The starting design is an antibody Fv that sits across neighbouring helices and strands of its target, a WYL domain-containing protein from Bacteroidota. Nothing here is measured: structures and binding effects alike are computed predictions.

Target: MPFNKEASIRYMIIDSCLTDRYKPFPSIFDLMEKCEVRLGKQFSVSTIQKDIKAMKEDEELGYMAPIRYSRSEDGYYYADENYTIKKVPLNSDEIESLEFAAGIL

Starting design: VH: QVQLQESGPGLVEPSGTLSLTCAVSGGSITDEDSLTWVRQTPGTGLEWIGEIFYDGKANYNPSLKSRVTISVDKSKNQFSLKLSSVIAADTAAYYCARFIFFELITFYWGQGTLVTVSS VL: DIQMTQSPSSLSASVGDRVSITCRASQNIYDLLNWYQQKPGKAPKLLINAATNLQSGVPSRVSGSGSGTDFTLTISSLQSEDFATYYCQQLKSTPFTFGQGTKVEIK

The predicted pose of the binder on its target:
């Protein structure tokens, strides 16, 4: 069974929320809800916060995403408004995650 | 390292205004912070009063909203509480606090100060 | 407002006992719940944030569990320094309400 495939899908979902110009500053609840709808299971606040930390800081993932948090907007944003993880080349684990999400087991 | 310290008068007359200041040291107030007031009595326990953000927006407990104002002074790295028309039931220990959401909902408390409403 | 119902209001136990304190939220708060210890004359001390995350310097005999509406703080082997009052607080939505407290007395 592939490991980290679900997390890689969550990273793509989080990125889609952070790049949505019509709904800026997605809250932790917005991120959790979108992940639940697309993956069919609930995720904790801690899980989503760890995903965000990995997108920001995990050198092995390589995103180094400029994610910040605004307390008054109660939401997350990219400090670089043109940023997306889609511009970062896919690694072999990300390719496997996309293949898994496409149902190629 | 960020430290919070309450100050202000410990005695307030009925119908007067309770006024407290929280000094923040060891770091600056940022837009990632919520600056919060909480009070405690033996009879009513812990009660969240309200919060203010760096941009001056505030949220108040509906039970106190008509009498409470929280403000921030960025140049002094301070925030304040005013509670008007006080009564004996407002006698409490008052705490300032710092709420940090992105650190897994962390809540850092000041030392607290007792305020007594009495003639 | 989200109501937090904490029980028991007090308990007496001996050193070495396992004790459990519960909080029930009036609606789903996910894992957005903190636990505090308070000793007389002191501010509350954060023990556990986000239902299960143990704060630095807190002994491993202290643990938190639960999500949704039902939450538990457990002290697996009570020590004399655990004599205190314990509170839960929800952080889902303002006002960030507290449980009413549980006083732990050591026999």
């Amino acid at each position: 069974m592939p490991f980290n495939k679900e997390a890689s899908i969550r990273y793509m979902i989080i990125d889609s929320c952070l790049t949505d110009r019509y709904k800026p500053f997605p809250s932790i609840f917005d991120l959790m809800e979108k992940c639940e709808v697309r993956l069919g299971k609930q995720f904790s606040v801690s899980t989503i916060q760890k995903d965000i930390k990995a997108m920001k800081e995990d050198e092995e993932l390589g995103y180094m995403a400029p994610i910040r948090y605004s307390r008054s907007e109660d939401g997350y944003y990219y400090a670089d408004e043109n940023y997306t993880i889609k511009k970062v080349p896919l690694n072999s684990d990300e390719i496997e995650s996309l293949e898994f999400a496409a149902g190629i087991l | 390292q960020v430290q919070l310290q309450e100050s202000g008068p410990g005695l307030v007359e009925p119908s007067g205004t309770l006024s407290l200041t929280c000094a923040v040291s060891g770091g600056s107030i940022t837009d990632e912070d919520s600056l919060t007031w909480v009070r405690q009595t033996p009879g009513t326990g812990l009660e969240w009063i309200g919060e203010i953000f760096y941009d001056g927006k505030a949220n108040y407990n509906p039970s106190l909203k008509s009498r409470v104002t929280i403000s921030v002074d960025k140049s002094k790295n301070q925030f304040s509480l005013k509670l008007s028309s006080v009564i004996a039931a407002d006698t409490a220990a008052y705490y300032c606090a710092r709420f940090i959401f992105f650190e897994l909902i962390t809540f850092y408390w000041g030392q607290g100060t007792l305020v007594t409403v009495s003639s | 407002d989200i109501q937090m119902t904490q029980s028991p209001s007090s308990l007496s136990a001996s050193v070495g006992d396992r004790v459990s304190i519960t909080c029930r939220a009036s609606q789903n708060i996910y894992d957005l719940l903190n636990w505090y210890q308070q000793k007389p004359g002191k501010a509350p001390k954060l023990l556990i944030n986000a239902a299960t995350n143990l704060q630095s310097g807190v002994p491993s005999r202290v643990s938190g569990s639960g999500s949704g509406t039902d939450f538990t703080l457990t002290i697996s082997s009570l020590q004399s320094e655990d004599f205190a009052t314990y509170y839960c607080q929800q952080l889902k939505s303002t006002p960030f309400t507290f449980g009413q407290g549980t006083k732990v007395e050591i026999k």

Binder residues carry HC (heavy chain) or LC (light chain), and unprefixed residues are the target's. Numbering is sequential along each chain, rather than by an antibody scheme.

HC S34, HC F53 and HC F99 gather around loop residue R71, and HC D55 hydrogen-bonds to S72. In CDR-H3, HC F101 lies against I28 and Y69, HC F102 against Y69, and HC L104 against S46 and Q49. The light chain covers helical residues F29, M32, V45 and S46. Each variant is built on, and compared with, the best design so far, called the template.

Per the run, HC S34W with HC K57Q and HC L104S appears to compromise predicted binding severely. The complex cannot be placed reliably. Tryptophan may crowd R71, and serine offers S46 and Q49 less surface than leucine, but neither effect is isolated.

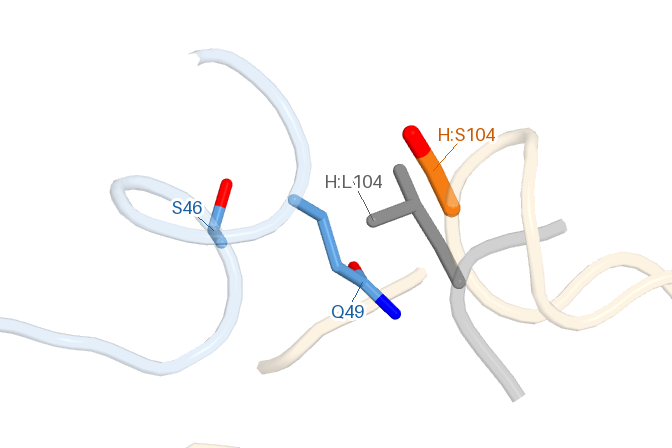
HC L104S near S46 and Q49, with the old side chain gray, the new one orange and target residues blue. Only one of the repeated predictions is pictured each time, with dashes for its possible hydrogen bonds; the description keeps to bonds found in a majority of the models.

Predicted affinity class for HC D31L with HC K57Q and HC F102A: unaltered. HC L31 keeps the bond to R71, which runs between backbones and needs no particular side chain. HC Q57 still grazes S72, and HC A102 still reaches Y69, suggesting the phenyl ring adds little. The template stays.

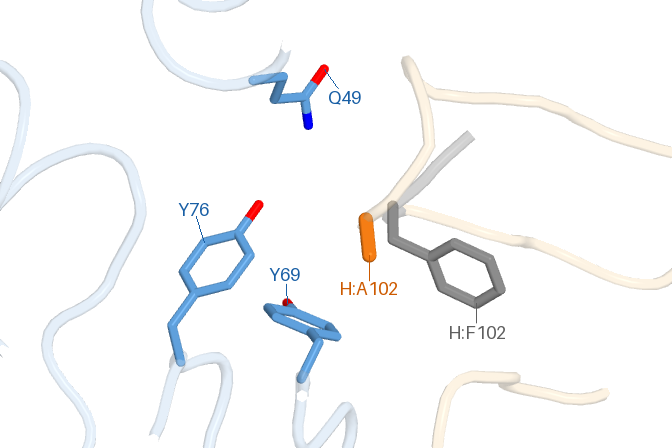
HC F102A with Q49, Y69 and Y76.

Once HC L104G, LC D31E and LC K92N are made, binding is expected to fall far below the template's. No dependable pose emerges. Glycine removes the side chain lying on S46 and Q49, glutamate lengthens one that hydrogen-bonds to V45 and S46, and asparagine shortens one resting on F29. Any could be responsible.

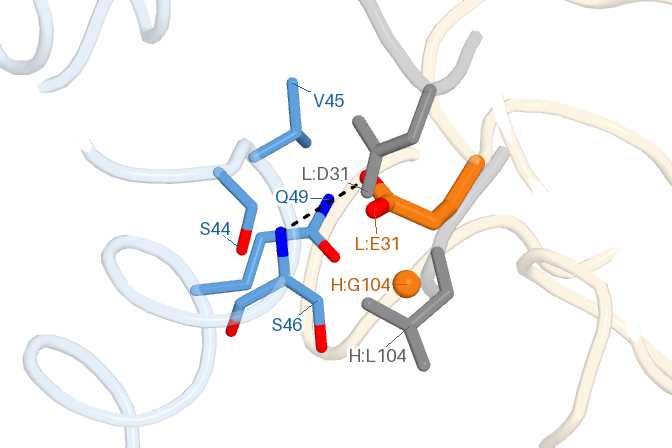
LC D31E and HC L104G with S44, V45, S46 and Q49.

As for HC F102Y, the binder is predicted to bind about as well as before. The ring stays on Y69 and the added hydroxyl finds no partner, so the template is kept.

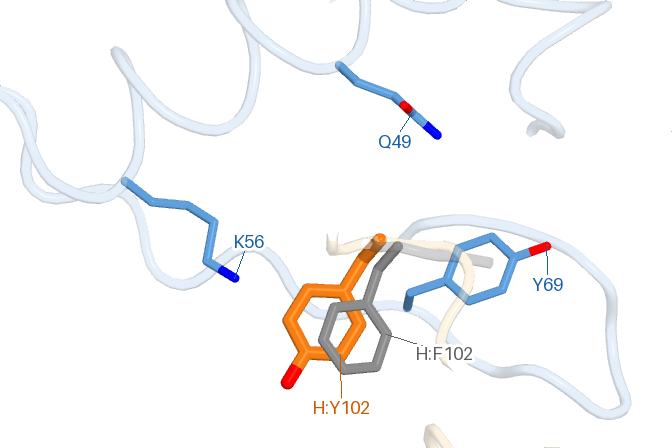
HC F102Y with Q49, K56 and Y69.

Per the run, HC F53D appears neutral for predicted binding. This CDR-H2 position stays against R71 and exchanges packing on S72 for a hydrogen bond to its backbone. The bonds from HC D31 to R71 and HC D55 to S72 disappear, perhaps cancelling the gain. The mutation is not kept.

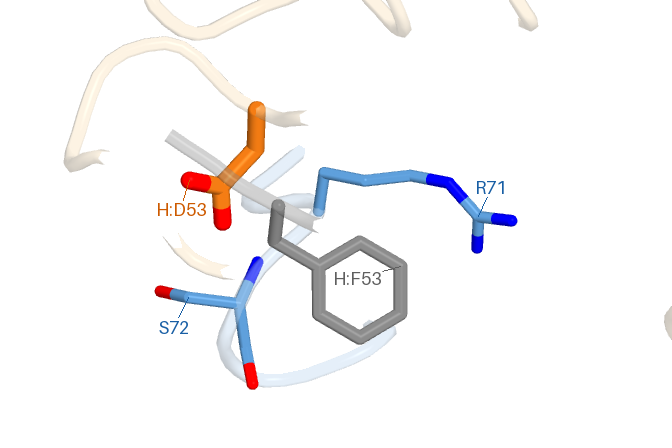
HC F53D with R71 and S72.

Predicted affinity class for HC F99Y with HC F102E: improved. HC E102 keeps Y69 and also packs against and hydrogen-bonds to Y76, while HC F101 gains V45. HC Y99 only brushes R71, HC S34 loosens from it, and the salt bridge from HC E32 to R68 goes. Glutamate plausibly suits these tyrosines, offering methylenes to the rings and a carboxylate to a hydroxyl, though the credit cannot be divided. Both mutations enter the template.

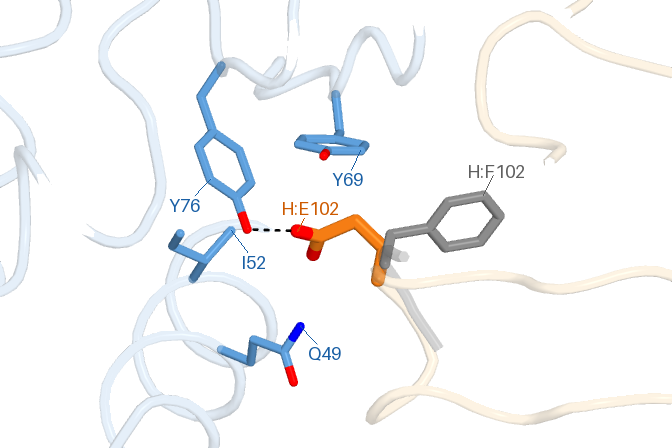
HC F102E with Q49, I52, Y69 and Y76.

With HC S34T and HC E102L, binding is expected to decrease relative to the template. HC T34 skims R71 as serine does. HC L102 touches Y76 but cannot hydrogen-bond to it, and leaves Y69. Contacts from HC F53 and HC D55 to S72, and from HC F101 to V45, also go. This fits a useful polar tip at HC 102, although the threonine may contribute.

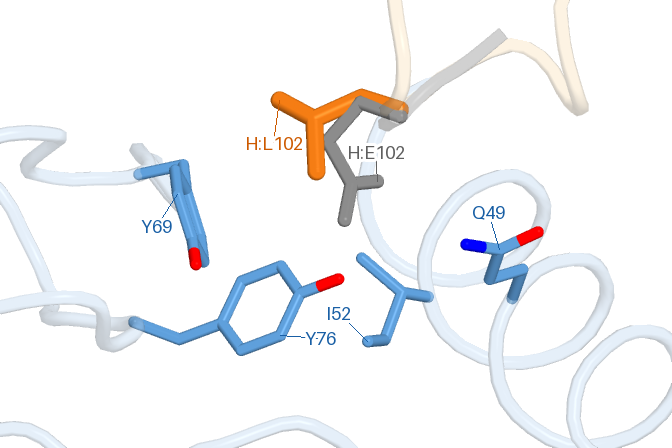
HC E102L with Q49, I52, Y69 and Y76.

As for HC F101G, the binder ends up binding worse in the model. The phenylalanine spans I28, V45 and Y69, with a backbone hydrogen bond to Q49; glycine merely grazes Y69 and R71. HC L104 leaves S46 and Q49, and LC D31 loses its bond to V45. New contacts from HC D31 to Y77 and HC K57 to S72 do not compensate. A side chain here seems to steady the surrounding interface.

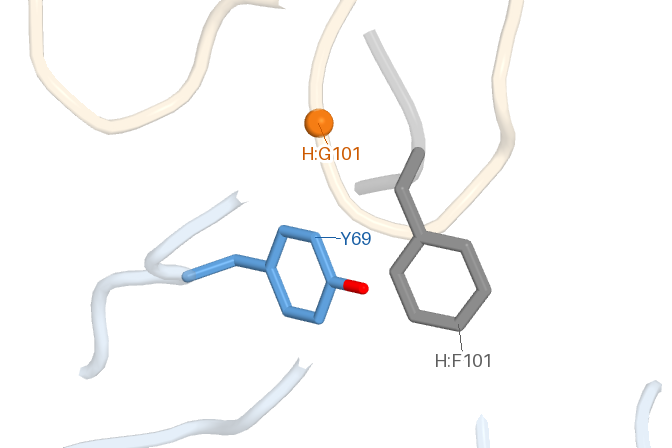
HC F101G near Y69, with the old binder laid onto the new pose.

Per the run, HC F53T appears to boost predicted binding. Threonine retains the packing on R71 and S72, while HC S34 returns to R71 and HC K57 settles against S72. A smaller side chain may let the target loop nestle closer. Aspartate, on an earlier template, is also small but brings no gain, so the lack of charge may matter too. HC T53 is carried forward.

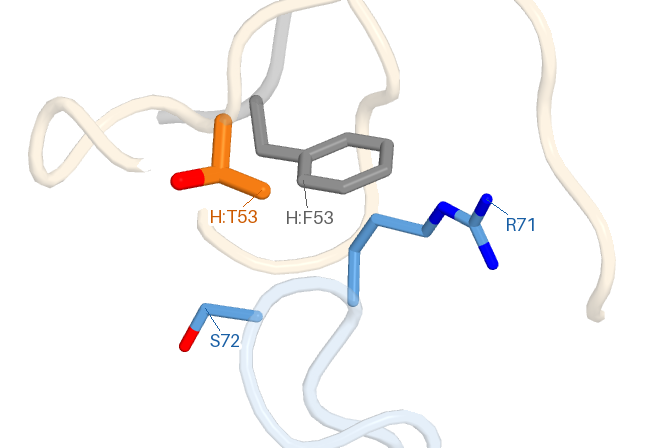
HC F53T with R71 and S72.

Predicted affinity class for HC Y99E: severely compromised. Despite the positive charge of nearby R71, glutamate makes no lasting target contact. HC F101 gives up I28 and V45 for R71, HC E32 leaves Y69, and HC E102 gains a salt bridge to K56. Since the tyrosine hardly touches the target, its ring may serve mainly to support CDR-H3.

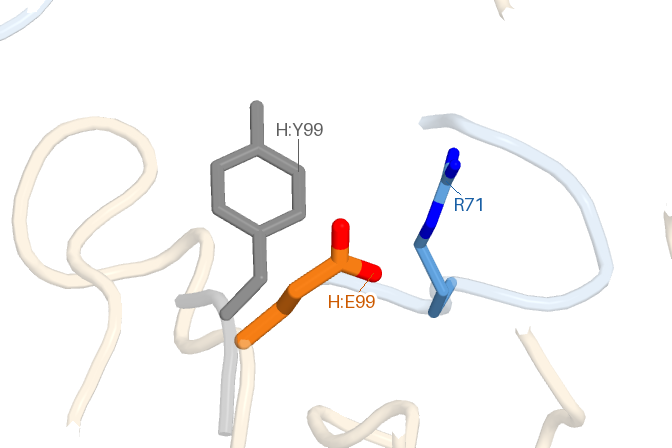
HC Y99E beside R71.

Once HC S34N, HC Y99F and HC F101L are combined, binding is expected to drop sharply from the template's. The model finds no trustworthy pose. Phenylalanine at HC 99 is tolerated in the starting design, which casts more suspicion on asparagine beside R71 or leucine in the pocket around I28 and Y69, without settling the cause.

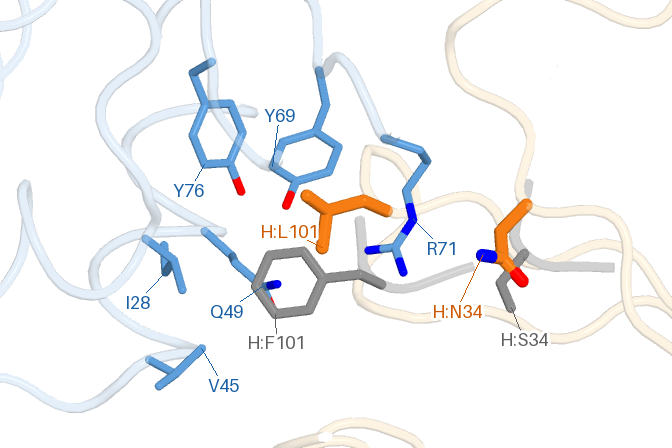
HC F101L and HC S34N with I28, V45, Q49, Y69, R71 and Y76.

As for HC F101S with HC E102M and LC F96L, the binder is predicted to bind much worse. HC S101 loses hold of the target, and HC M102 lies on Y69 and Y76 without the hydrogen bond. LC L96 loses a faint contact with R71, HC L104 leaves S46, and HC E103 comes near the like-charged E57. The emptied pocket echoes HC F101G, but the other mutations may share the cost.

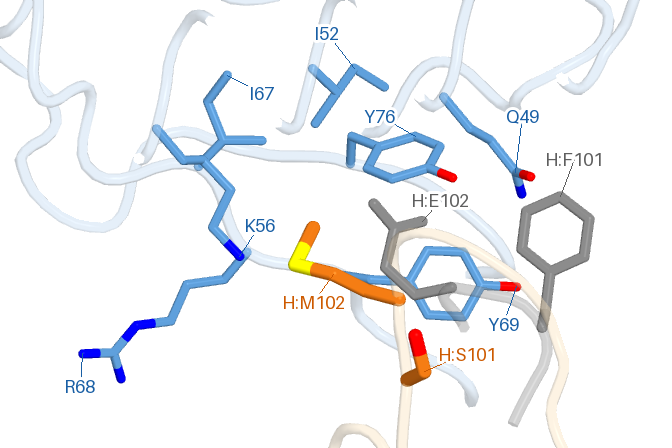
HC E102M and HC F101S with Q49, I52, K56, I67, R68, Y69 and Y76.

Per the run, HC D31E appears to strengthen predicted binding. In the current template, this CDR-H1 aspartate forms a salt bridge with R68 and hydrogen bonds to Y77 and the R71 backbone. Glutamate drops the salt bridge, keeps the hydrogen bonds and packs on Y77. The extra methylene may give a better fit against that ring. HC E31 joins the template.

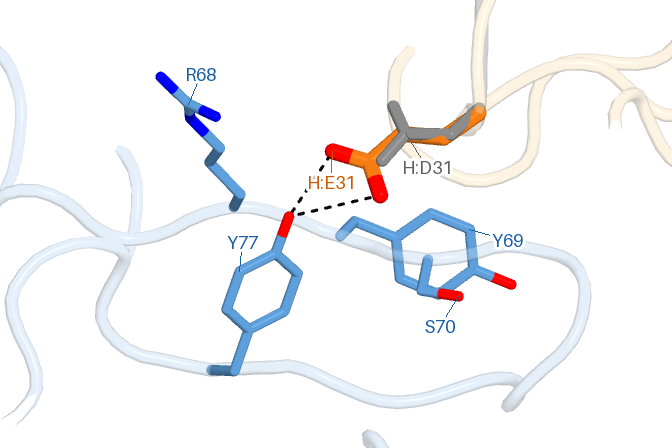
HC D31E with R68, Y69, S70 and Y77.

Predicted affinity class for HC I105M with LC L32A and LC K92R: improved. HC M105 reaches V45, which isoleucine does not, while LC A32 relinquishes F29 and V45. LC R92 stays on F29. HC F101 gains Y76, HC L104 gains a backbone hydrogen bond to Q49, and LC Y30 moves from V45 to Q42. Trimming the leucine may make room for the flexible methionine, but no mutation is tested alone. All are carried forward.

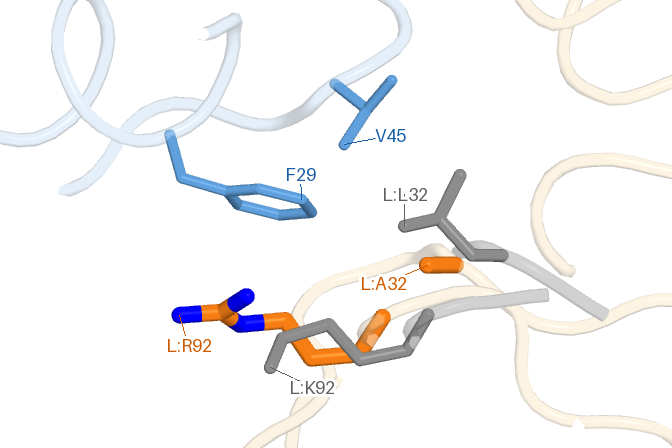
LC K92R and LC L32A with F29 and V45.

With HC G56E and HC F101V, binding is expected to stay level with the template. HC 56 remains off the target. HC V101 keeps Y69 and the backbone bond to Q49 but loses I28, V45 and Y76. HC L104 picks up V45 and LC A32 picks up F29, while LC Y30 leaves Q42 and LC D31 loses its bonds to S46. Neither mutation is kept.

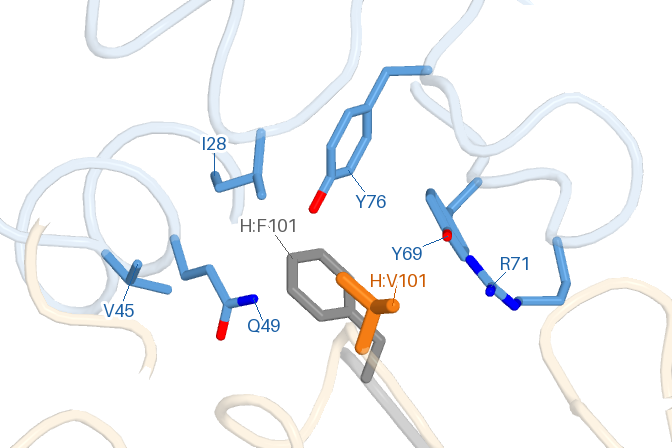
HC F101V with I28, V45, Q49, Y69, R71 and Y76.

As for HC K57D with LC Y30H and LC D31T, the binder ends up binding far worse in the model. No pose is convincing. The mutations reverse a charge beside S72, shrink the ring covering F29, M32 and Q42, and remove the carboxylate that bonds to V45 and S46. Their separate costs are unknown.

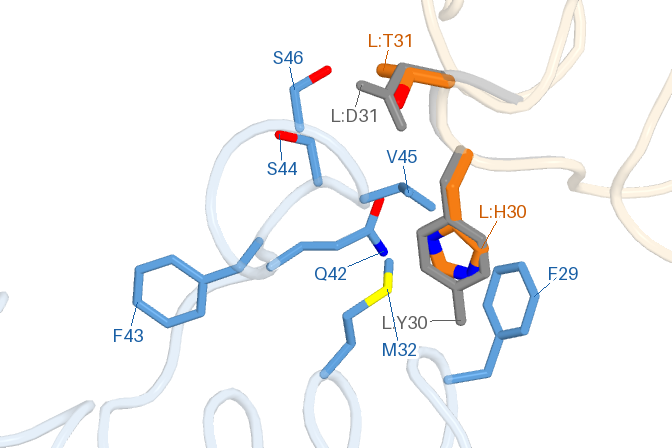
LC Y30H and LC D31T with F29, M32, Q42, F43, S44, V45 and S46, the variant laid onto the earlier design's pose.

Per the run, HC F101V alone appears neutral for predicted binding. Valine again holds Y69 and Q49, HC L104 and LC A32 move onto V45 and F29, and LC D31 loses its bonds to S46. On this template the ring seems dispensable when a branched nonpolar side chain remains and its neighbours compensate. The template is unchanged.

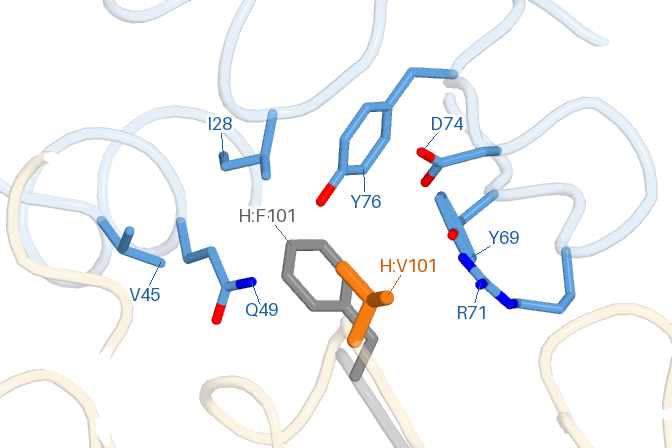
HC F101V with I28, V45, Q49, Y69, R71, D74 and Y76.

The best design overall carries HC D31E, HC F53T, HC F99Y, HC F102E, HC I105M, LC L32A and LC K92R. It has a confidently modelled interface and is predicted to bind far better than the start.

Final design: VH: QVQLQESGPGLVEPSGTLSLTCAVSGGSITEEDSLTWVRQTPGTGLEWIGEITYDGKANYNPSLKSRVTISVDKSKNQFSLKLSSVIAADTAAYYCARYIFEELMTFYWGQGTLVTVSS VL: DIQMTQSPSSLSASVGDRVSITCRASQNIYDALNWYQQKPGKAPKLLINAATNLQSGVPSRVSGSGSGTDFTLTISSLQSEDFATYYCQQLRSTPFTFGQGTKVEIK

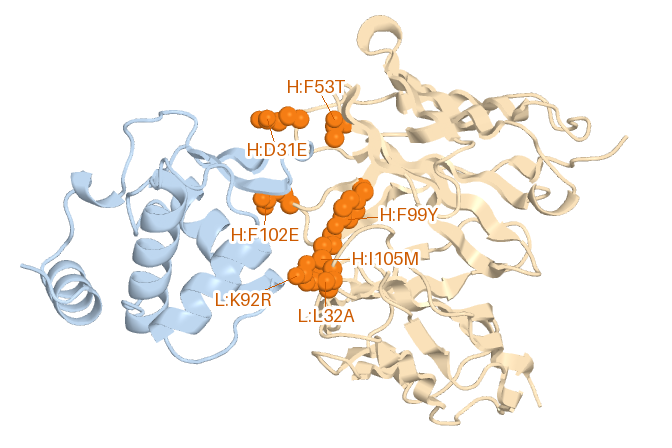
The whole final complex, with the target pale blue, the binder pale orange and side chains that differ from the start as orange spheres.

At the centre of this site, the predictions favor phenylalanine or valine at HC 101 against Y69, and an aromatic ring at HC 99. They favor glutamates at HC 102 and HC 31, which both pack on and hydrogen-bond to Y76 and Y77, respectively. Around R71 and S72, they favor a small, uncharged threonine at HC 53; in the final model HC S34, HC D55 and HC K57 also hold this loop, and HC E51 forms a salt bridge with R71. Over F29 and V45, they favor HC M105, LC A32 and LC R92 as a set.

The predictions disfavor glycine at HC 101 and glutamate at HC 99. With less certainty, because the evidence comes from combined mutations, they also argue against enlarging HC S34, shrinking HC L104, putting serine or leucine at HC 101, making HC E102 nonpolar, or replacing LC Y30 and LC D31.